Mutations in a minibinder modelled against CheW

An arginine in a loop of the chemotaxis protein CheW, from Gammaproteobacteria, is the most distinctive residue of this site: it meets several backbone groups and an aspartate of the starting 77-residue helical binder. All structures and shifts in binding described here come from computation, and no experiment has checked them.

Target sequence: MNNLHPNPTVPLVDQQIALSAYFDSLLTEPVAGTADLEAHTDIASPSGIEERMPQWAQKPFQCLLFNIGRLTLGAPMGALHGILDWDGGVTAMPNSPSWYLGLMSHRGNKVKIVDTEQIVVPSQYRNQRLEGSNRHVVIIDQCRWGLVCDQVVSVVEMNCDDIRWRTATTSRPWLAGTAITQMCGVLDVQEFAKMLGSDSVQVLA

Starting binder: SSEEEEAIKRAKKAMKEFIKEVVNSDKLSKEEKIKILEKTLKLTALGFFGDYPDQIYKAINEKIKMLEKAIKKLKNQ

Predicted complex (target, then binder):
């Protein structure tokens, strides 16, 4: 009998807890070498990062969960300006980076549409999108940017204790942390928009 | 390091054994098996949000492919 079939007297909800513990074990083992590798990068990580929890996470908040291929991302609802069904319609721009899909008009705004998967998933580990699924655009940054996603999953409540906050890094400023129970990466939407507006968007290789 | 390579090998073996136990369970319906494996896939994919060397990302991707194969096989039964 596997780890996901607990003692018969234990309710099915405890299988969810066992799955979360399994995932946590996977991430921590073999994690010892990860800290050493970060120490050898050009990027210095300041100590005390847990003390810099964003203001938007200081109280319980609503979080929109959506899929990007195999991944689930969560965006704090307070940072969003809309969610649209999307049929792929954009005004394409020649000579733009592959992650920049083009422009879409929405409520008098020209929204810049980005292929979120190209930004958040390393190229060699991208999987094919779900066949036949309608896609959506999550509107951020005063309707300046639209993030393409596959499926909107749900809205859930989160608090700071749900999130394993990342230490400071320059490579993925858009990723605030991971919420294991909700099975998602948590976006720092302001940092995502800031990166998109810069001249240096780091696409995961 | 060789310790990381051994841990990766153990984790991949544990995933294979876990999948076999779920797929071969007499106590789970087909739908329950698929739900467990799909949830495991979602949890495994969270590893891409970690800060890891490429060999760990590669191992995460291999585990996801094992899970996808098992799910597809169950759905085709």
């Amino acid at each position: 009998m596997n780890n996901l079939h607990p003692n018969p007297t234990v309710p099915l909800v405890d299988q969810q807890i066992a799955l979360s513990a399994y995932f946590d074990s996977l991430l921590t083992e073999p994690v010892a070498g990860t800290a050493d590798l970060e120490a050898h990068t050009d990027i210095a990580s300041p100590s005390g990062i847990e003390e810099r929890m964003p203001q938007w996470a200081q109280k319980p908040f609503q979080c929109l969960l959506f899929n990007i291929g195999r991944l689930t991302l969560g965006a704090p609802m307070g940072a969003l300006h809309g969610i649209l069904d999307w049929d792929g319609g954009v005004t394409a721009m020649p000579n733009s980076p592959s992650w920049y899909l083009g422009l879409m008009s929405h409520r008098g705004n020209k929204v810049k549409i980005v292929d979120t998967e190209q930004i958040v998933v390393p190229s060699q580990y991208r999987n094919q999108r779900l066949e036949g699924s309608n896609r959506h655009v999550v509107i951020i940054d005063q309707c300046r940017w639209g993030l393409v996603c596959d499926q909107v999953v749900s809205v859930v409540e989160m608090n700071c204790d749900d999130i394993r906050w990342r230490t400071a890094t320059t490579s993925r400023p858009w990723l605030a942390g991971t919420a294991i129970t909700q099975m998602c990466g948590v976006l720092d939407v302001q940092e995502f928009a800031k990166m998109l507006g810069s001249d240096s968007v780091q696409v995961l290789a | 390091s060789s310790e990381e390579e051994e841990a990766i090998k153990r984790a991949k073996k544990a995933m294979k054994e876990f999948i076999k136990e779920v797929v071969n369970s007499d106590k789970l319906s087909k739908e329950e098996k698929i739900k467990i494996l799909e949830k495991t896939l979602k949890l495994t994919a969270l590893g891409f949000f970690g800060d890891y060397p490429d060999q760990i990302y590669k191992a995460i991707n291999e585990k996801i492919k094992m899970l996808e194969k098992a799910i597809k096989k169950l759905k085709n039964q």

That arginine is CheW Arg172. The binder's second helix covers a nearby hydrophobic patch, while its third runs past CheW Tyr125 and Arg70. Each round mutates the incumbent, the best binder so far.

Round 1 puts arginine in place of both Ala7, which has no steady contact, and Lys39, which rests on CheW Met183. It also puts tyrosine in place of Leu46, which lies against CheW Thr178, Ile180, Met183 and Cys184. The set is predicted to be neutral and is dropped. Tyr46 hydrogen-bonds to Thr178 and the Ile180 backbone, but neither arginine holds a contact, so gains and losses may cancel.

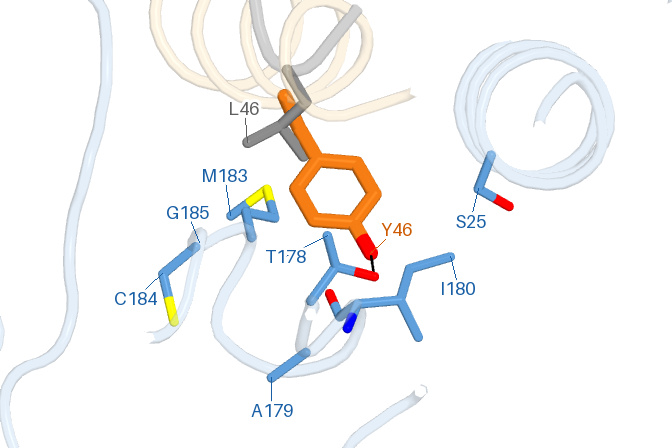
Tyrosine in place of Leu46 near CheW Thr178, Ile180 and Met183, with the old side chain gray, the new one orange and target residues blue. Here and below, any dashes link polar atoms that lie close in one sampled model; some don't hold up in repeat predictions, and the text doesn't count them.

Round 2 tests leucine in place of Phe49, whose ring contacts CheW Leu71, Leu73, Trp174, Leu175, Cys184 and Gly185. The modelled interaction gets stronger, and this design becomes the incumbent. Leucine keeps the first four partners, and the binder shifts so that its Phe48 and Tyr57 reach CheW Pro122. Some contacts are lost, but the smaller, more flexible side chain may let the helices settle better.

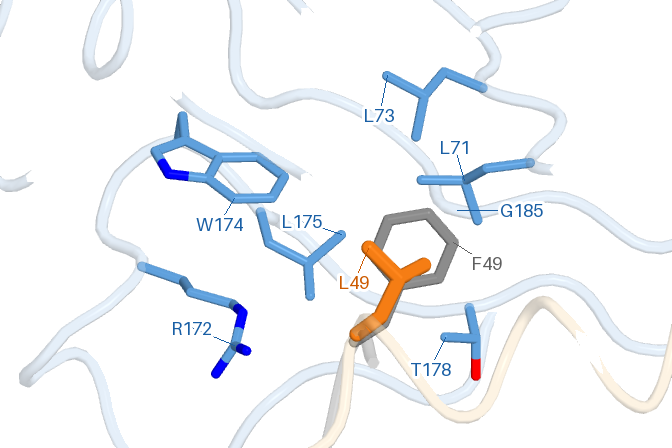
Leucine in place of Phe49 among CheW Leu71, Leu73, Trp174 and Leu175.

Round 3 has tyrosine in place of Ile64, a third-helix residue that only grazes CheW Arg70. The mutation is predicted to be harmful. The ring lies against Arg70 and binder Asn61 gains a hydrogen bond there, but binder Glu68 loses its salt bridge to that arginine, which may outweigh both gains.

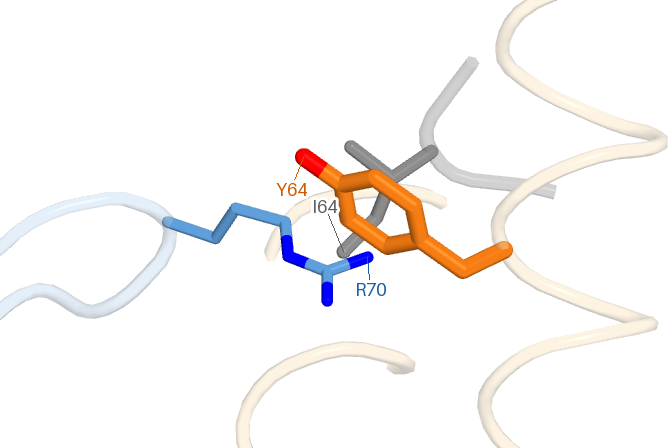
Tyrosine in place of Ile64 beside CheW Arg70.

In round 4, isoleucine goes in place of Ala45, which meets CheW Arg70 from the second helix. The modelled interface deteriorates. Isoleucine also reaches CheW Leu71, but the binder moves and its Asp51 loses salt bridges to CheW Arg166 and Arg172. The added bulk probably acts as a wedge.

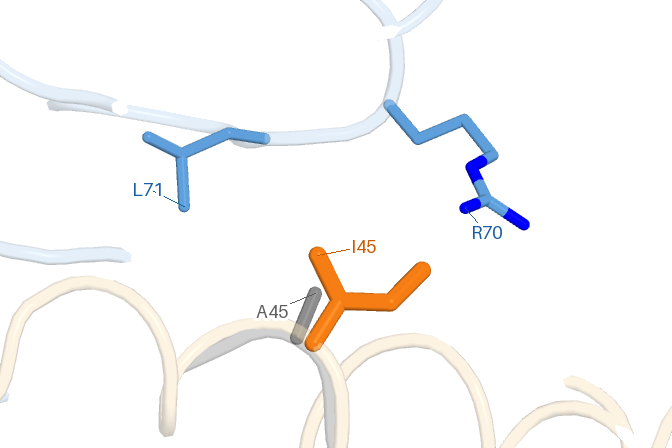
Isoleucine in place of Ala45 next to CheW Arg70 and Leu71.

Round 5 combines valine in place of Ile36, asparagine in place of Lys39 and leucine in place of Ile64. Of the old residues, Ile36 has no steady partner, Lys39 rests on CheW Met183 and Ile64 brushes CheW Arg70. The design comes out ahead in the prediction, and all three mutations carry forward. Val36 stays free, Asn39 keeps Met183, Leu64 packs against Arg70, and binder Asn61 regains its hydrogen bond to that arginine. A better fit around Arg70 is plausible, though no single mutation can be credited.

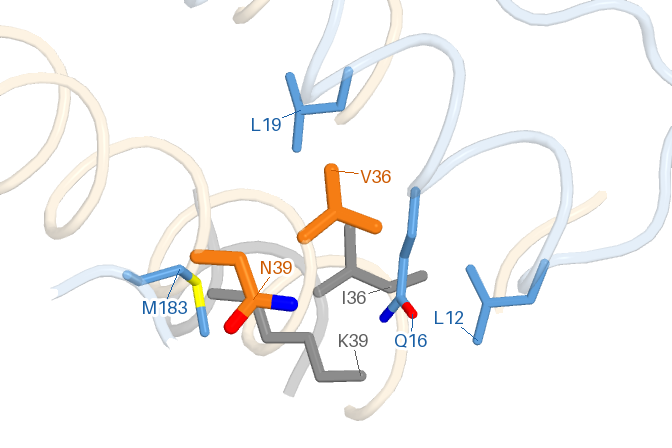
Asparagine in place of Lys39 and valine in place of Ile36, with CheW Gln16, Leu19 and Met183.

Round 6 places valine at position 45, where alanine contacts CheW Arg70. The modelled interaction gets weaker. Like isoleucine, valine adds CheW Leu71 and displaces the binder, this time breaking the hydrogen bond from binder Asn61 to Arg70. Even a small branched side chain appears to crowd this spot.

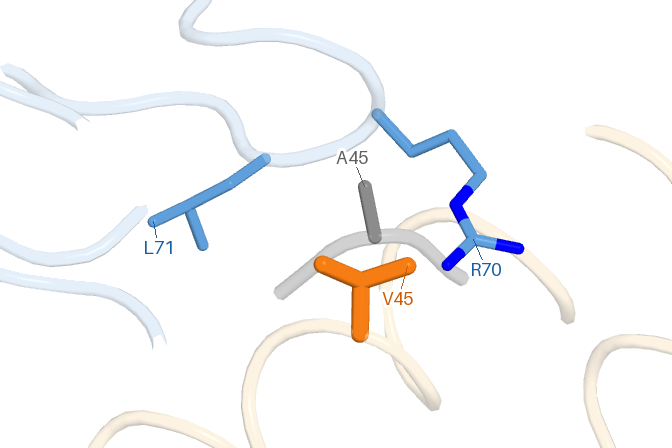
Valine in place of Ala45 next to CheW Arg70 and Leu71.

Round 7 brings valine in place of Ile8 and alanine in place of Thr40, both without steady contacts, and glutamate in place of Gly50, a loop residue whose backbone bonds to CheW Arg172. The mutations are predicted to be harmless, and the incumbent stays. Glu50 keeps that bond, which needs no particular side chain, and neither it nor the other two adds a contact.

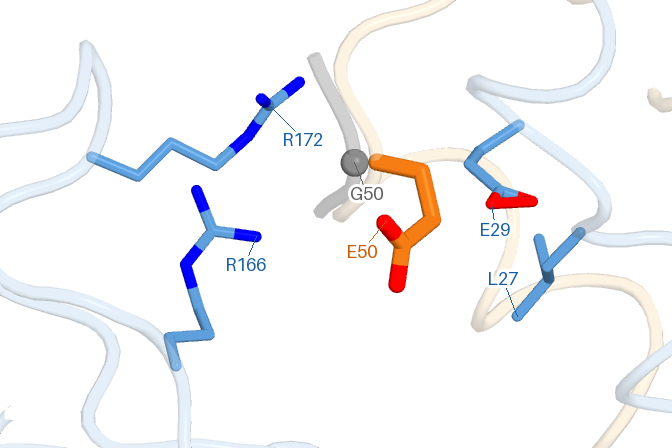
Glutamate in place of Gly50 near CheW Arg166 and Arg172.

Round 8 has methionine in place of Leu28, arginine in place of Lys35 and tryptophan in place of Ala45. Only the alanine has a steady partner, CheW Arg70. This design comes out behind in the prediction. Met28 reaches CheW Met1, Arg35 skims CheW Gln16, and Trp45 lies on Arg70, while binder Asn61 and Leu64 lose hold of that arginine. Crowding at 45 would match the earlier rounds, although tryptophan is not tested alone.

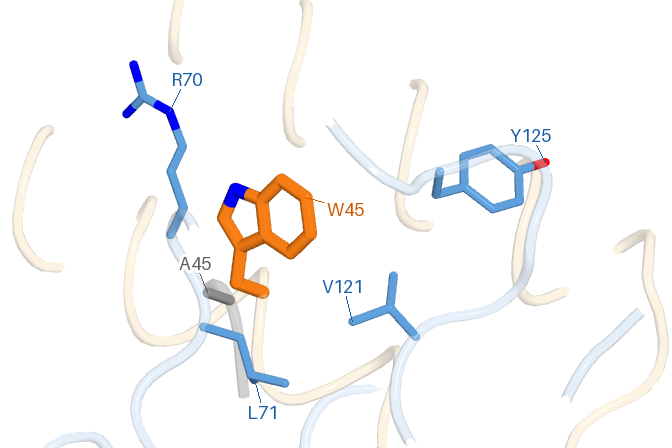
Tryptophan in place of Ala45 with CheW Arg70, Leu71 and Tyr125.

Round 9 tries serine in place of Ala11, a first-helix residue with no lasting target contact. The modelled interaction is about as strong as before. Serine only brushes CheW Tyr22, probably too lightly to matter, and is not kept.

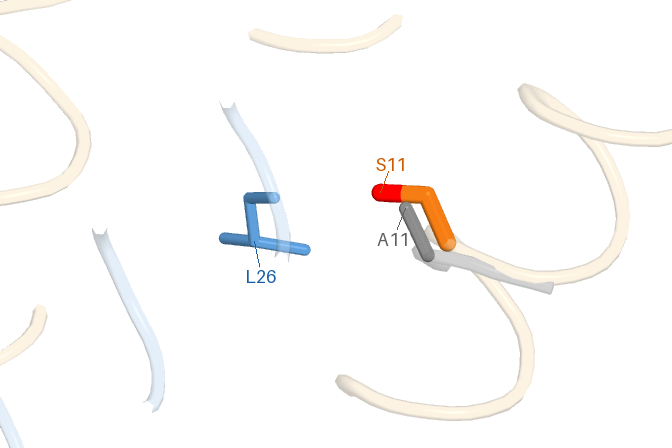
Serine in place of Ala11 near CheW Leu26.

Round 10 puts phenylalanine in place of Tyr52, which contacts CheW Val31 and His40. Glutamate goes in place of both Lys58, backbone-bonded to CheW Tyr125, and Lys65, at the fringe of CheW Arg70. The combination is predicted to be neutral and is set aside. Glu58 retains the backbone bond, while Phe52 and Glu65 hold no partner, suggesting that the lost contacts are peripheral.

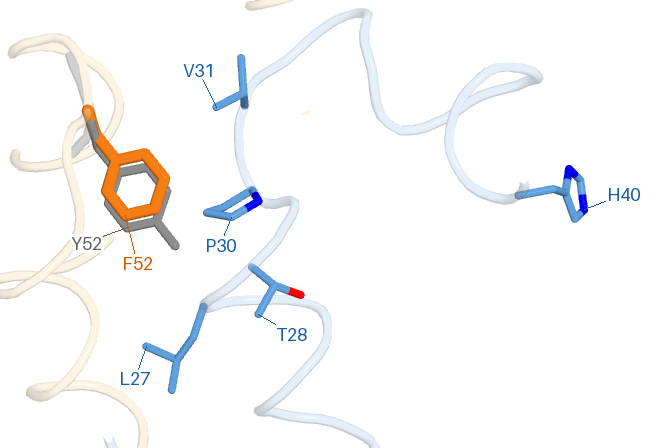
Phenylalanine in place of Tyr52 near CheW Val31 and His40.

In round 11, valine goes in place of Thr44, a second-helix residue that makes no steady contact with CheW. The modelled interface is essentially unchanged, so threonine remains. Valine has a similar shape and likewise finds no partner.

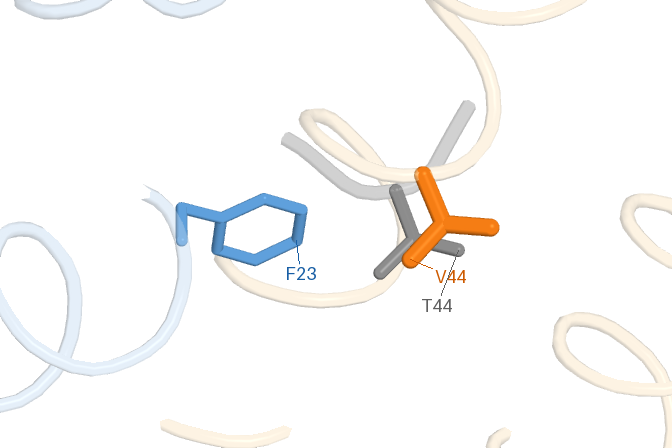
Valine in place of Thr44 near CheW Phe23.

Round 12 tests valine in place of Ile56, which sits in the third helix without engaging the target. The design comes out level in the prediction and is not adopted. The binder shifts, but the shorter side chain also stays out of contact.

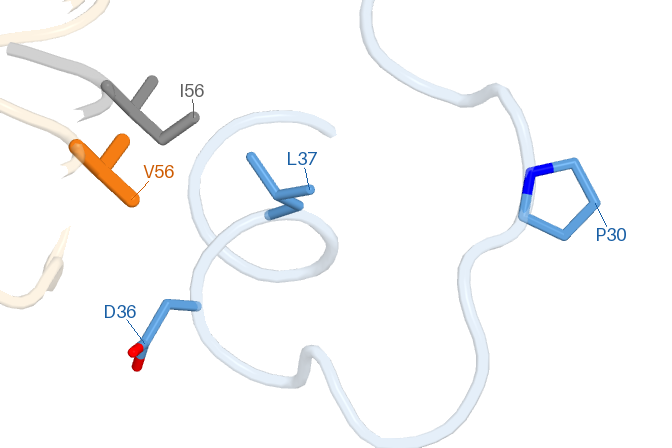
Valine in place of Ile56 near CheW Pro30, Asp36 and Leu37.

Round 13 reverses a first-helix charge with glutamate in place of Arg10, which forms a salt bridge with CheW Glu29. The reversal is predicted to be harmless, and the incumbent stands. The bridge disappears, so it probably contributes little, as is common for ion pairs exposed to water.

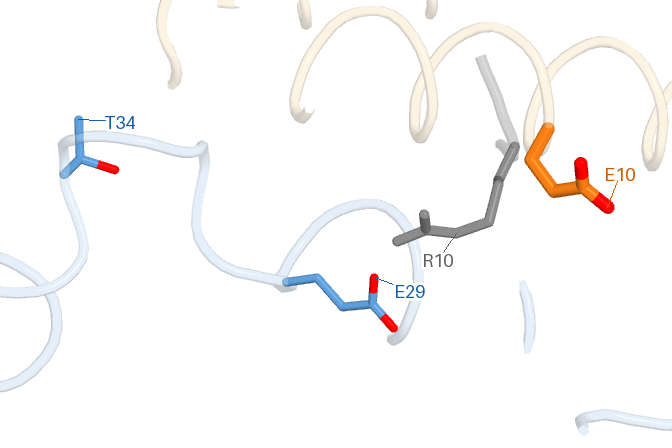
Glutamate in place of Arg10 near CheW Glu29 and Thr34.

Round 14 puts lysine in place of Glu21, a first-helix residue with no stable target partner. The modelled interaction gets neither stronger nor weaker, and glutamate stays. Lysine finds no partner either, consistent with charge mattering little here.

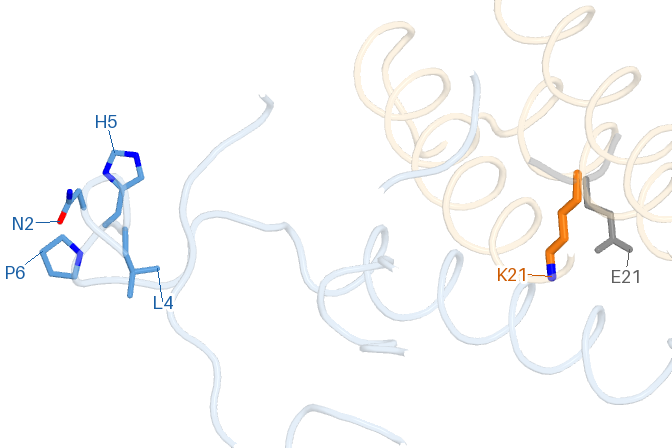
Lysine in place of Glu21 near CheW Asn2, Leu4 and His5.

Round 15 has arginine in place of Leu64, which rests against CheW Arg70. The mutation is predicted to be strongly deleterious. The binder can no longer be placed with confidence, so its contacts cannot be read. Repulsion between the two arginines is a reasonable but unconfirmed explanation.

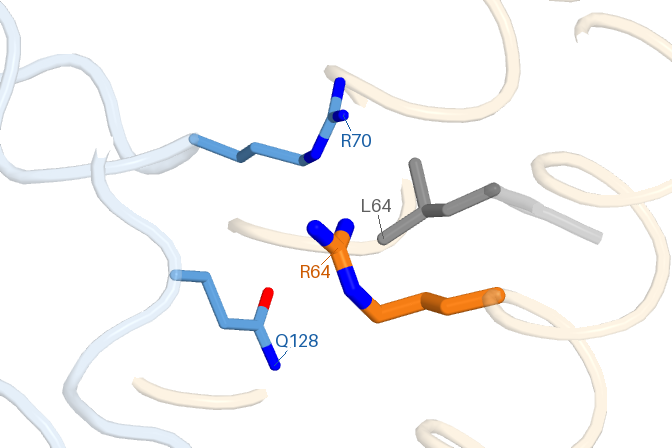
Arginine in place of Leu64 with CheW Arg70 and Gln128.

Round 16 introduces threonine in place of the unengaged Leu28, tyrosine in place of Phe48 and glutamate in place of Asn61. Phe48 lies on CheW Pro122 and Tyr125 and bonds through its backbone to CheW Arg172; Asn61 touches Tyr125 and hydrogen-bonds to CheW Arg70. The modelled interface holds steady, and the incumbent is retained. Thr28 stays free, Tyr48 keeps the same partners, and Glu61 turns the hydrogen bond into a salt bridge, apparently a roughly even exchange.

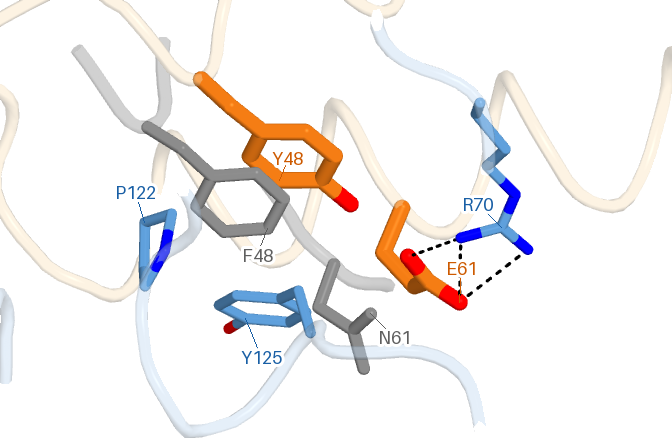
Tyrosine in place of Phe48 and glutamate in place of Asn61, with CheW Arg70, Pro122 and Tyr125.

The best design is that of round 5, carrying Val36, Asn39, Leu49 and Leu64. It comes out far ahead of the start in the prediction, and its interface is modelled with confidence.

Final binder: SSEEEEAIKRAKKAMKEFIKEVVNSDKLSKEEKIKVLENTLKLTALGFLGDYPDQIYKAINEKLKMLEKAIKKLKNQ

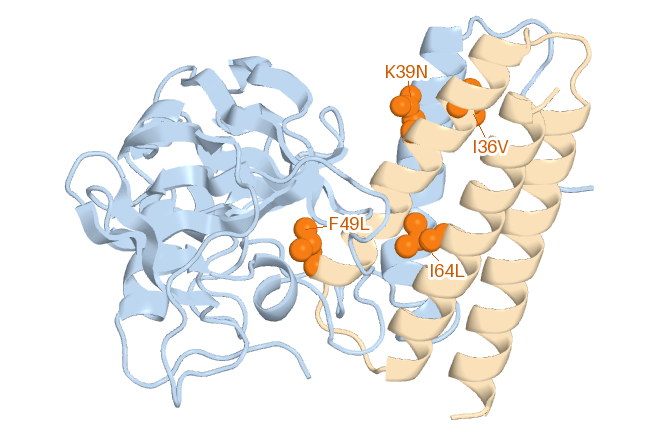
The final complex, with CheW pale blue, the binder pale orange and the side chains that differ from the start as orange spheres.

The predictions favor a binder that fits closely around three parts of CheW. On the hydrophobic patch, leucine is preferred to phenylalanine at binder position 49, against CheW Leu71, Trp174 and Leu175, while binder Leu43 and Leu46 cover CheW Met183. Around CheW Arg172, the backbone at binder positions 48 to 50 supplies hydrogen bonds and Asp51 supplies a negative charge, with binder rings at 48 and 57 resting on CheW Pro122 and Tyr125. Around CheW Arg70, the favored binder has alanine at 45, a polar or acidic residue at 61, leucine at 64 and glutamate at 68. The predictions disfavor branched or bulky side chains at 45, and tyrosine or especially arginine at 64, where extra contact or charge appears to disturb the arrangement around Arg70.